Reading an antibody interface on a nematode pectate lyase

How do you grip a surface where greasy side chains sit beside exposed backbone and a glycine-rich loop? A binder has to cover the hydrocarbon without stranding the polar groups it takes away from water. Our target is probable pectate lyase F from Ditylenchus dipsaci, and our binder is an antibody Fv. Every structure and outcome here is predicted by a model, and none is measured.

The target sequence: MSGVKDPSDKVLQHNGGGSLTIKDFQADTIGKLYRSCGNCKTQYKRSVTLNNVKLTNVKVAVVGINSNYGDTATIKGLTLVGKKVPICEKYQGTNNNSQEPKALGDGADGKNCIYSTSDVKYQ

The starting Fv: VH: QVQLVQSEAEVKKPGSSVKVSCKASGGSLRNYGVSWVRQAPGQGLEWMGGINFVINLENYAQKFQGRVTITADKSTSTAYMELSSLRSEDTAVYYCARAVTLSLREQITYLDYWGQGTLVTVSS VL: DIQMTQSPSSLSASVGDRVTITCRASQSVGIKLNWYQQKPGKAPKLLIYAASTLQSGVPSRFSGSGSGTDFTLTISSLQPEDFATYYCQQNDIVTSTFGQGTKVEIK

Here is the predicted structure of the unmutated complex.
């Protein structure tokens, strides 16, 4: 299983469009694993899939996405070790680099944040 | 030195699929990745997607999302790119290239060794 | 996707000339910018990665500079083998985009 330790605030920031799948990955002490760019000048519909990911000591959230641009996050096998944190944070992103995205809440909703309780294990 | 050898040129009909192989010799891919880049006649380079073996990451350009699948067989050091629902505008030379990522923190990635290219012609 | 715009699209130059090619990103890419050379009928060849780091085996007449959105490839004294098309590329672990290319032709 591939991994990372002592990363920046966000391990993977998705500034362009397209899709990304992370499989069999582990990390220790991170802010977020994945974040769609909240205020890039150009915004895109993005997708991220987590499959068999183990994260220890997450500080903020597992993923952050811009629901207003149609982003999706799909969780298939996530293990969290330590303090409980939001799995999938939704934001209202902006295409103005000088503005901050607005947080819209977290949790599975079957539309942007796609997973069930059985997809996440806590240790 | 690593060499990347690609499969032979192909002629395909619209609506079909193509699968191009890319075999690495002279080294292991386990600390690297493979990117696929195409070039239509008289046009520039277009990144399609890639696979990274350090963090087990697959990524695809928005334009090709849903039509392209990138896979690898570590036992034979061979990567594959499959493009489905072919159209005449998919006629291009398809390159594989070894991707080097300097560190996961900085995430600087570059393509240091390239295959010879595979011409795929989609007749209309 | 992040757009990479090269200038000029083409240029004519003589052996010995100093050649400068620019690449502009539609948003900051830090130093995640690479340069490639491609001759007709051949695969691209990596020249420079991380904006300014020269790839092993590449002649020292090639250099790169810049960060953020504005980048430059310089050939200090053009040689006959340098007539080719040059591409910039932003590339991180998540996405990649090439510029449209700059063709360097003999005058």
């Amino acid at each position: 299983m591939s991994g990372v330790k002592d990363p920046s605030d966000k391990v993977l920031q998705h500034n362009g469009g397209g899709s990304l799948t992370i499989k069999d990955f582990q990390a220790d002490t991170i802010g977020k694993l994945y974040r769609s760019c909240g205020n890039c000048k150009t915004q895109y519909k993005r997708s991220v899939t987590l499959n068999n990911v183990k994260l220890t000591n997450v500080k903020v959230a597992v993923v952050g996405i811009n629901s207003n641009y149609g982003d999706t996050a799909t969780i298939k096998g996530l293990t969290l070790v330590g303090k409980k944190v939001p799995i999938c944070e939704k934001y209202q992103g902006t295409n103005n680099n000088s503005q901050e995205p607005k947080a819209l809440g977290d949790g599975a909703d079957g539309k942007n944040c796609i997973y069930s309780t059985s997809d996440v294990k806590y240790q | 030195q690593v060499q990347l050898v690609q499969s032979e040129a192909e002629v395909k009909k619209p609506g079909s699929s193509v699968k191009v192989s890319c075999k690495a010799s002279g080294g292991s891919l386990r600390n690297y990745g493979v990117s696929w880049v195409r070039q239509a006649p008289g046009q520039g380079l277009e990144w399609m997607g890639g696979i990274n073996f350090v963090i087990n990451l697959e990524n695809y350009a928005q334009k090709f999302q849903g039509r392209v699948t990138i896979t690898a067989d570590k036992s034979t050091s061979t990567a594959y790119m499959e493009l489905s629902s072919l159209r005449s505008e998919d006629t291009a030379v398809y390159y594989c290239a070894r991707a080097v990522t300097l560190s996961l923190r900085e995430q600087i990635t570059y393509l240091d060794y390239w295959g010879q290219g595979t011409l795929v012609t989609v007749s209309s | 996707d992040i757009q990479m715009t090269q200038s000029p699209s083409s240029l004519s130059a003589s052996v010995g000339d100093r050649v400068t090619i620019t690449c502009r990103a539609s948003q900051s890419v830090g130093i995640k910018l690479n340069w490639y050379q491609q001759k007709p009928g051949k695969a691209p060849k990596l020249l420079i990665y991380a904006a300014s780091t020269l790839q092993s085996g590449v002649p020292s007449r090639f250099s790169g500079s810049g960060s953020g959105t504005d980048f430059t490839l310089t050939i200090s004294s053009l040689q006959p083998e340098d007539f080719a098309t040059y591409y910039c590329q932003q590339n991180d672990i998540v996405t990649s985009t090439f510029g449209q290319g700059t063709k360097v032709e003999i005058k």

HC and LC mark the binder's heavy and light chains, and unmarked residues belong to the target. Numbering is sequential along each chain. At the start, HC CDR-H2 and the adjoining framework pair backbone to backbone with the strand carrying S19, T21 and K23. HC I55, HC L57 and LC V94 cover a patch formed by L12, L20 and F25. Each design mutates the running best, initially this Fv.

1. HC L104E may render the binder far less potent at binding the target than the running best. This CDR-H3 leucine only grazes V4, yet with glutamate the model finds no convincing placement for the Fv. A charge may be unwelcome here, or the leucine may support its loop, but so light a contact hardly explains the damage.

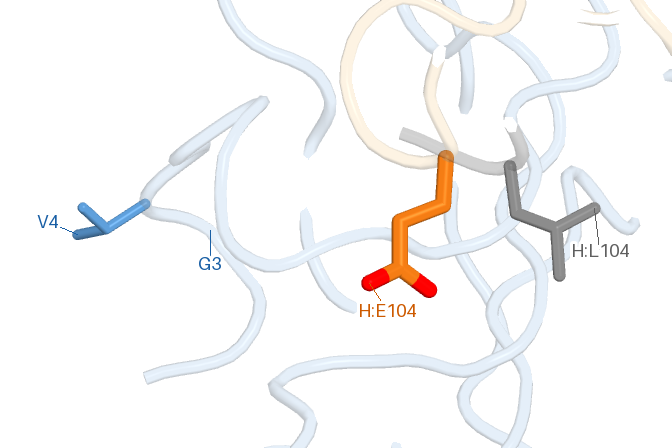
HC L104E near G3 and V4, with the old side chain gray, the new one orange and target residues blue. Dashes in these pictures mark polar contacts in a single prediction; the description keeps to bonds found in a majority of the models.

2. In this model, HC N52F+N59A appears to leave the binder better at binding the target. Both mutations are in CDR-H2. HC 52 has no lasting target contact either way, while the alanine at HC 59 brushes L20 as well as S19. Elsewhere, HC Q107 settles against L12 and moves its hydrogen bond from the backbone of V11 to that of Q13, and LC D1 loses its bond to G17. We cannot divide the credit, and both mutations enter the running best.

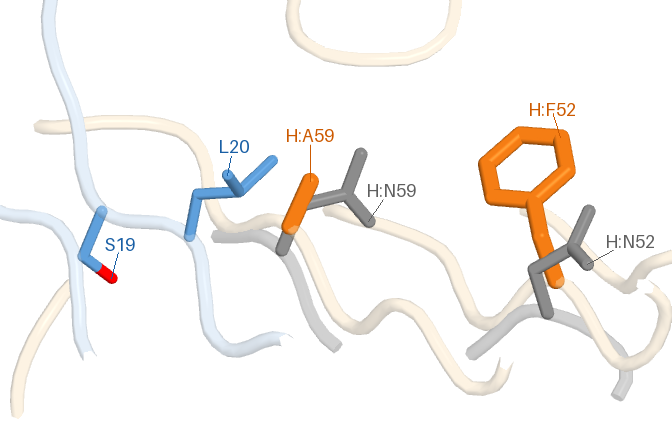
HC N59A and HC N52F, shown with S19 and L20.

3. The LC V94T variant is predicted to bind the target far better. This CDR-L3 position rests against H14 and L20 before and after, so the contacts do not explain the gain. Threonine keeps valine's branched shape but trades a methyl for a hydroxyl, which plausibly suits the border between a greasy patch and a polar loop. We carry it forward.

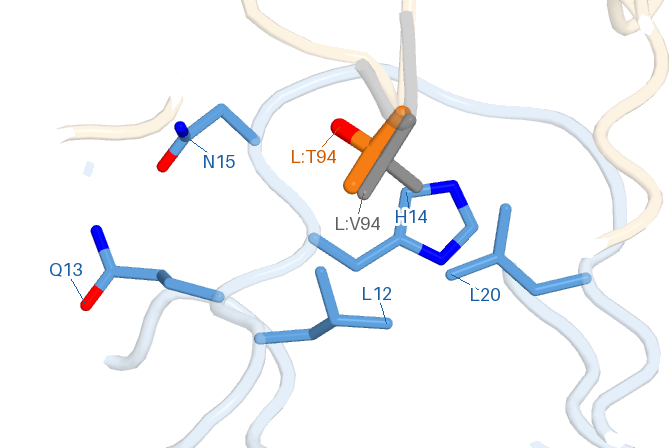
LC V94T among L12, Q13, H14, N15 and L20.

4. HC L57I may render the binder less potent than the running best. Isoleucine keeps leucine's contacts with L12 and L20 and even reaches I22, but neighbouring HC N56 loses a hydrogen bond to the K23 backbone. Branching nearer the main chain may disturb the fit along the strand. Touching more residues need not help, and we keep leucine.

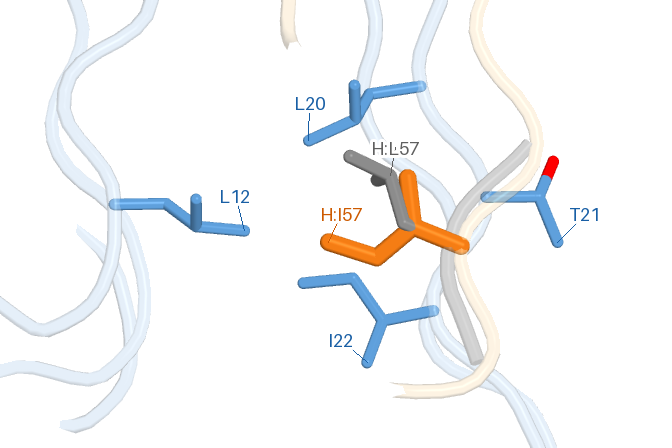
HC L57I beside L12, L20, T21 and I22.

5. In this model, HC A59N+LC K32H appears to leave the binder much worse at binding. The restored asparagine presses on L20, where alanine makes only glancing contact, and the CDR-L1 histidine gives up lysine's light touch on N15. HC I55 gains I22, and LC T94 gains L12 and a hydrogen bond to the Q13 backbone, but HC L57 loses L12. Crowding at HC 59 could cause this shuffle, though either mutation may be responsible. Neither stays.

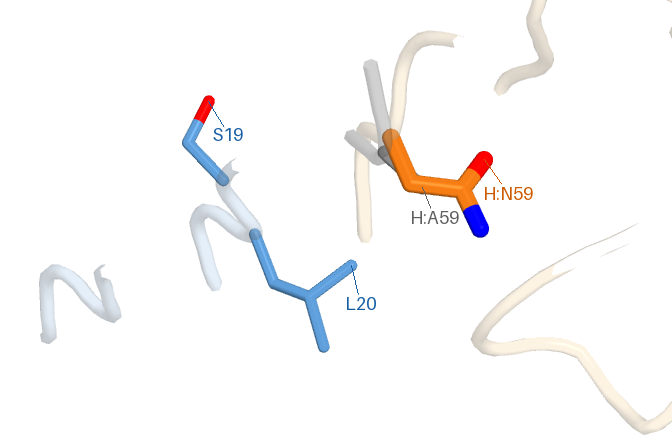
HC A59N next to S19 and L20.

6. The HC I55N+A59Q variant is expected to bind far worse. The isoleucine lies against L12 and F25, and the alanine sits lightly by S19 and L20. With amides at both positions, no reliable complex emerges. Polar groups facing hydrocarbon would lose water with little in return, a likely cost that we cannot assign to one position. We drop both.

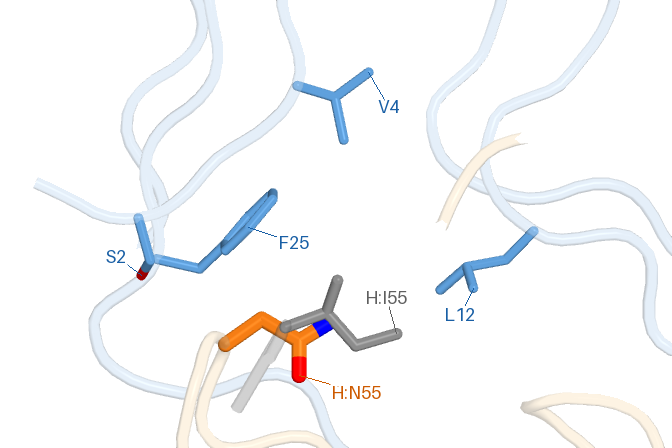
HC I55N with S2, V4, L12 and F25.

7. HC I55T may render the binder far less potent than the running best. Threonine still meets F25 but loses isoleucine's contact with L12. Because this mutation comes alone, it shows that HC 55 matters, probably as a nonpolar side chain large enough to span both residues. Isoleucine stays.

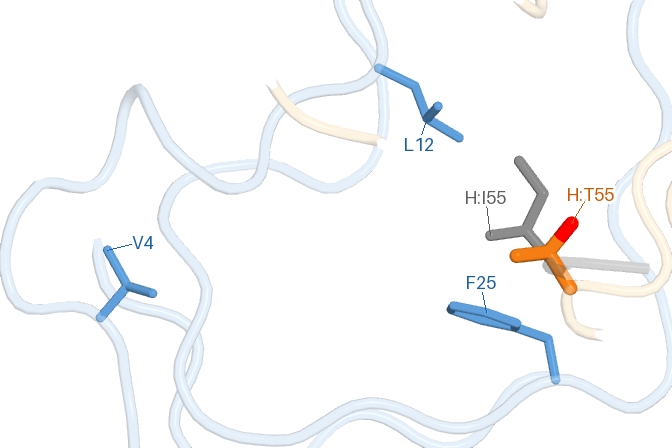
HC I55T with V4, L12 and F25.

8. In this model, HC E58L+Q107S appears to leave the binder much worse at binding. Leucine preserves the backbone pairing with T21 but cannot form glutamate's salt bridge to K23. In CDR-H3, the short serine loses both L12 and the hydrogen bond to the Q13 backbone. Either loss could matter, and a new contact between HC Q62 and G17 does not compensate. Both mutations go.

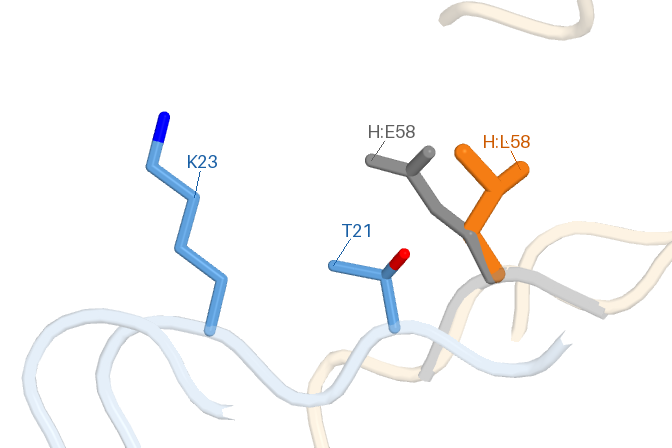
HC E58L opposite T21 and K23.

9. The HC L57D+LC D92H variant is predicted to bind far worse, with no dependable docked arrangement. In the running best, HC L57 nestles against L12 and L20, and LC D92 in CDR-L3 hydrogen-bonds to N15. Burying a carboxylate between leucines is the obvious suspect, but changing the partner of N15 may contribute too. We keep neither.

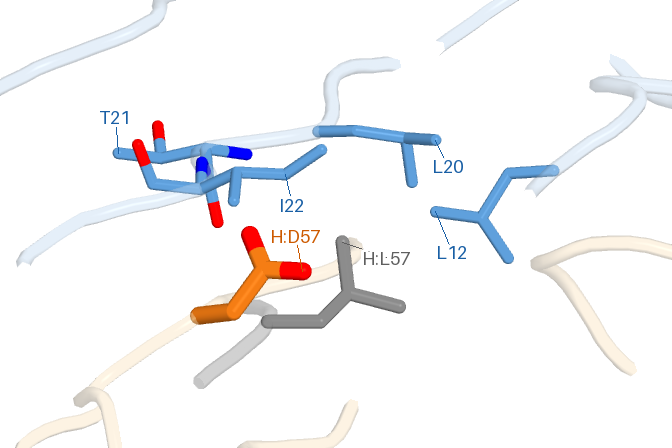
HC L57D laid onto the earlier design's pose, with L12, L20, T21 and I22.

10. HC Y32H may leave the binder about as potent as the running best. Neither ring makes a persistent target contact from this CDR-H1 position, which fits the flat result. The running best is unchanged.

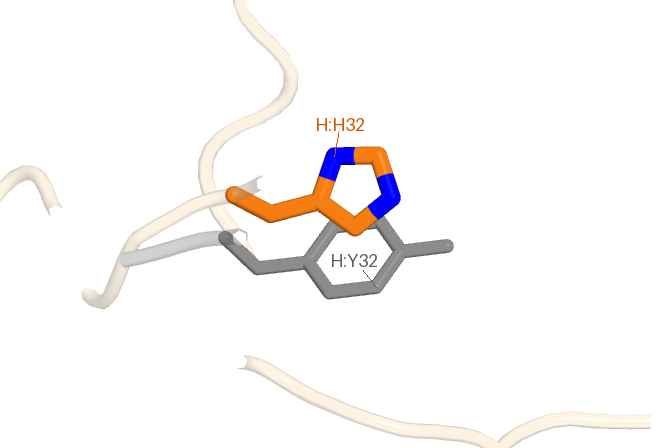
HC Y32H, with no target residue close enough to be drawn.

11. In this model, HC N56T+Q107G with LC D92T+T95S appears to leave the binder far worse at binding. Beforehand, HC N56 bonds to the backbones of K23 and D24, HC Q107 holds L12 and Q13, LC D92 bonds to N15, and LC T95 lies against G16. Afterwards, the model cannot place the Fv with any assurance. With so many contacts altered together, we cannot single out a cause, and we discard the set.

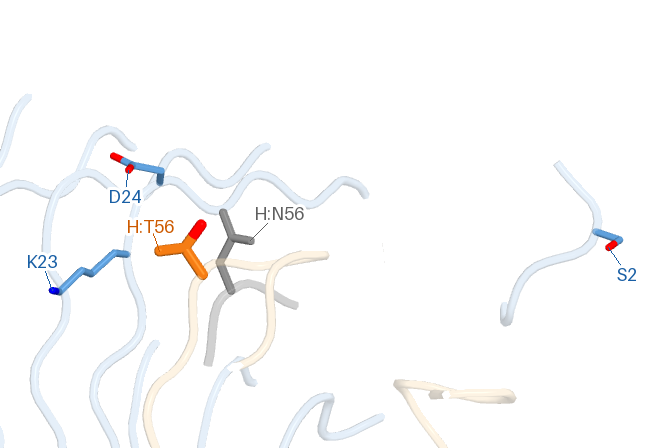
HC N56T near S2, K23 and D24.

12. The HC I55K+N56R variant is expected to bind much worse. Lysine loses isoleucine's hold on L12 and F25. Arginine retains the main-chain pairing with K23 but loses asparagine's additional bonds to the backbones of K23 and D24, and LC T94 comes off L20. Long, positive side chains seem poorly matched to a spot served by a greasy residue and a short amide. Neither is kept.

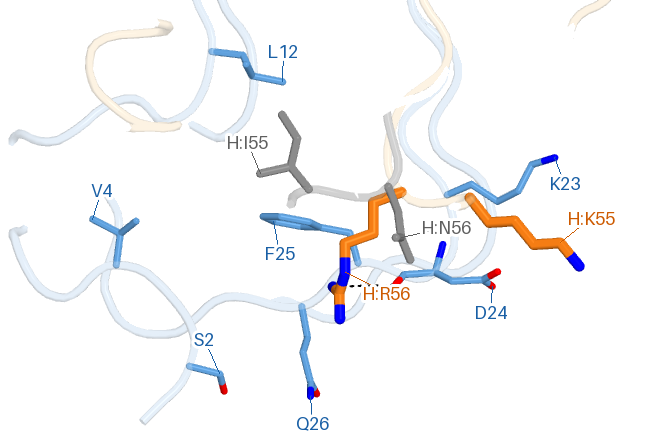
HC N56R and HC I55K with the surrounding target residues, including L12, K23, D24 and F25.

13. HC A59S may render the binder less potent than the running best. Serine skims S19 and L20 just as alanine does, so the contacts offer no explanation. Its hydroxyl may be partly buried without a partner. Together with the asparagine and glutamine variants, this suggests a preference for something small and nonpolar, and alanine remains.

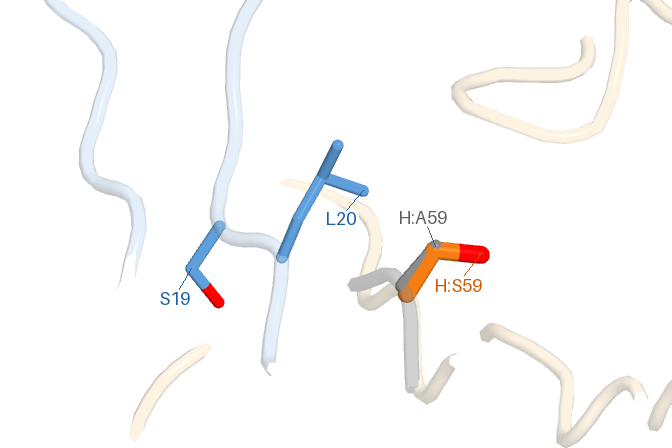
HC A59S beside S19 and L20.

14. In this model, HC E58N+LC I93V appears to leave the binder worse at binding. Asparagine keeps the backbone pairing with T21 but loses the salt bridge to K23, while the shorter valine in CDR-L3 loses a faint contact with L12. Both replacements of HC E58 hint that its charge helps, although neither comes alone. We drop the pair.

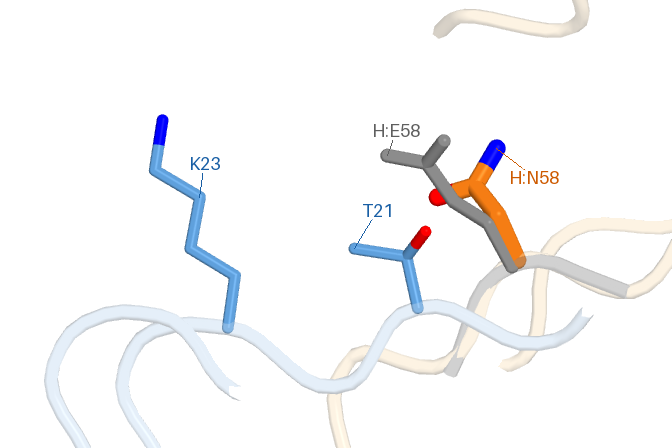
HC E58N opposite T21 and K23.

15. The variant carrying HC Y32H+T101V and LC I31S+K32R is predicted to bind better. Arginine brushes N15 as lysine does, and the other positions have no regular target contact before or after, so the gain is unexplained. HC Y32H makes little difference alone, which points to the other mutations or their combination, perhaps through loop shape. All four enter the running best.

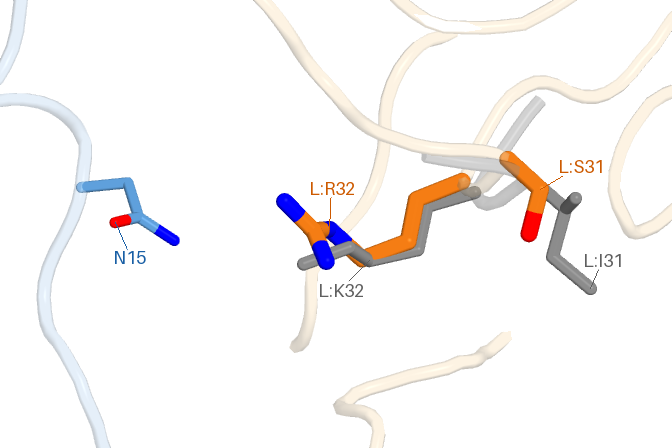
LC K32R and LC I31S, shown with N15.

16. LC Q27R+R32T may render the binder far less potent than the running best. In CDR-L1, arginine at LC 27 gives up glutamine's hydrogen bond to Y44 and lies against N15 and C40 instead. Threonine at LC 32 no longer reaches N15. The new packing seems a poor exchange, though the two effects cannot be separated, and we keep neither mutation.

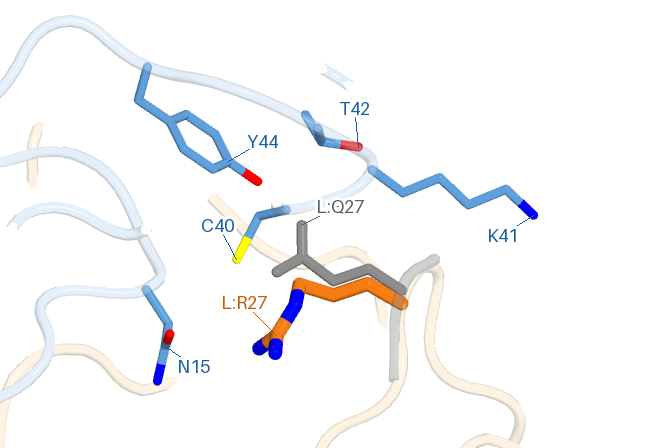
LC Q27R among N15, C40, K41, T42 and Y44.

The overall best is design 15, which carries HC Y32H+N52F+N59A+T101V and LC I31S+K32R+V94T. It is predicted to bind far better than the start, and the model is confident in its interface.

Its sequence: VH: QVQLVQSEAEVKKPGSSVKVSCKASGGSLRNHGVSWVRQAPGQGLEWMGGIFFVINLEAYAQKFQGRVTITADKSTSTAYMELSSLRSEDTAVYYCARAVVLSLREQITYLDYWGQGTLVTVSS VL: DIQMTQSPSSLSASVGDRVTITCRASQSVGSRLNWYQQKPGKAPKLLIYAASTLQSGVPSRFSGSGSGTDFTLTISSLQPEDFATYYCQQNDITTSTFGQGTKVEIK

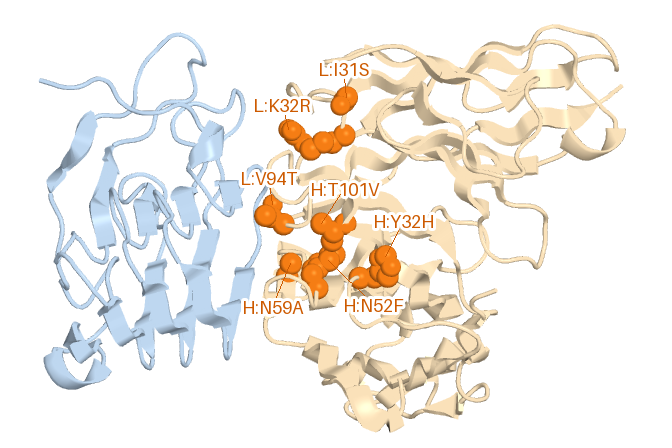
The whole final complex, with the target pale blue, the binder pale orange and the side chains that differ from the start as orange spheres.

So what does this target want? The predictions favor a nonpolar cover over L12, L20 and F25, with isoleucine at HC 55 and leucine at HC 57. Beside it, they favor backbone pairing from HC N56, HC E58 and HC Y60 to K23, T21 and S19, and a small alanine at HC 59. Glutamate remains the preferred residue at HC 58, although its salt bridge is absent from the final model.

At the edge of the patch, they favor threonine at LC 94, the clearest gain from a single mutation. Around the rim, the best design keeps polar partners: HC Q107 for the Q13 backbone, LC D92 for N15 and LC Q27 for Y44, with LC T95 against G16. These are only ever mutated alongside other positions, so their individual worth is less certain.

The predictions discourage polar or charged side chains on the greasy patch, branching near the backbone at HC 57, larger polar residues at HC 59, glutamate at HC 104, and giving up rim hydrogen bonds for extra packing.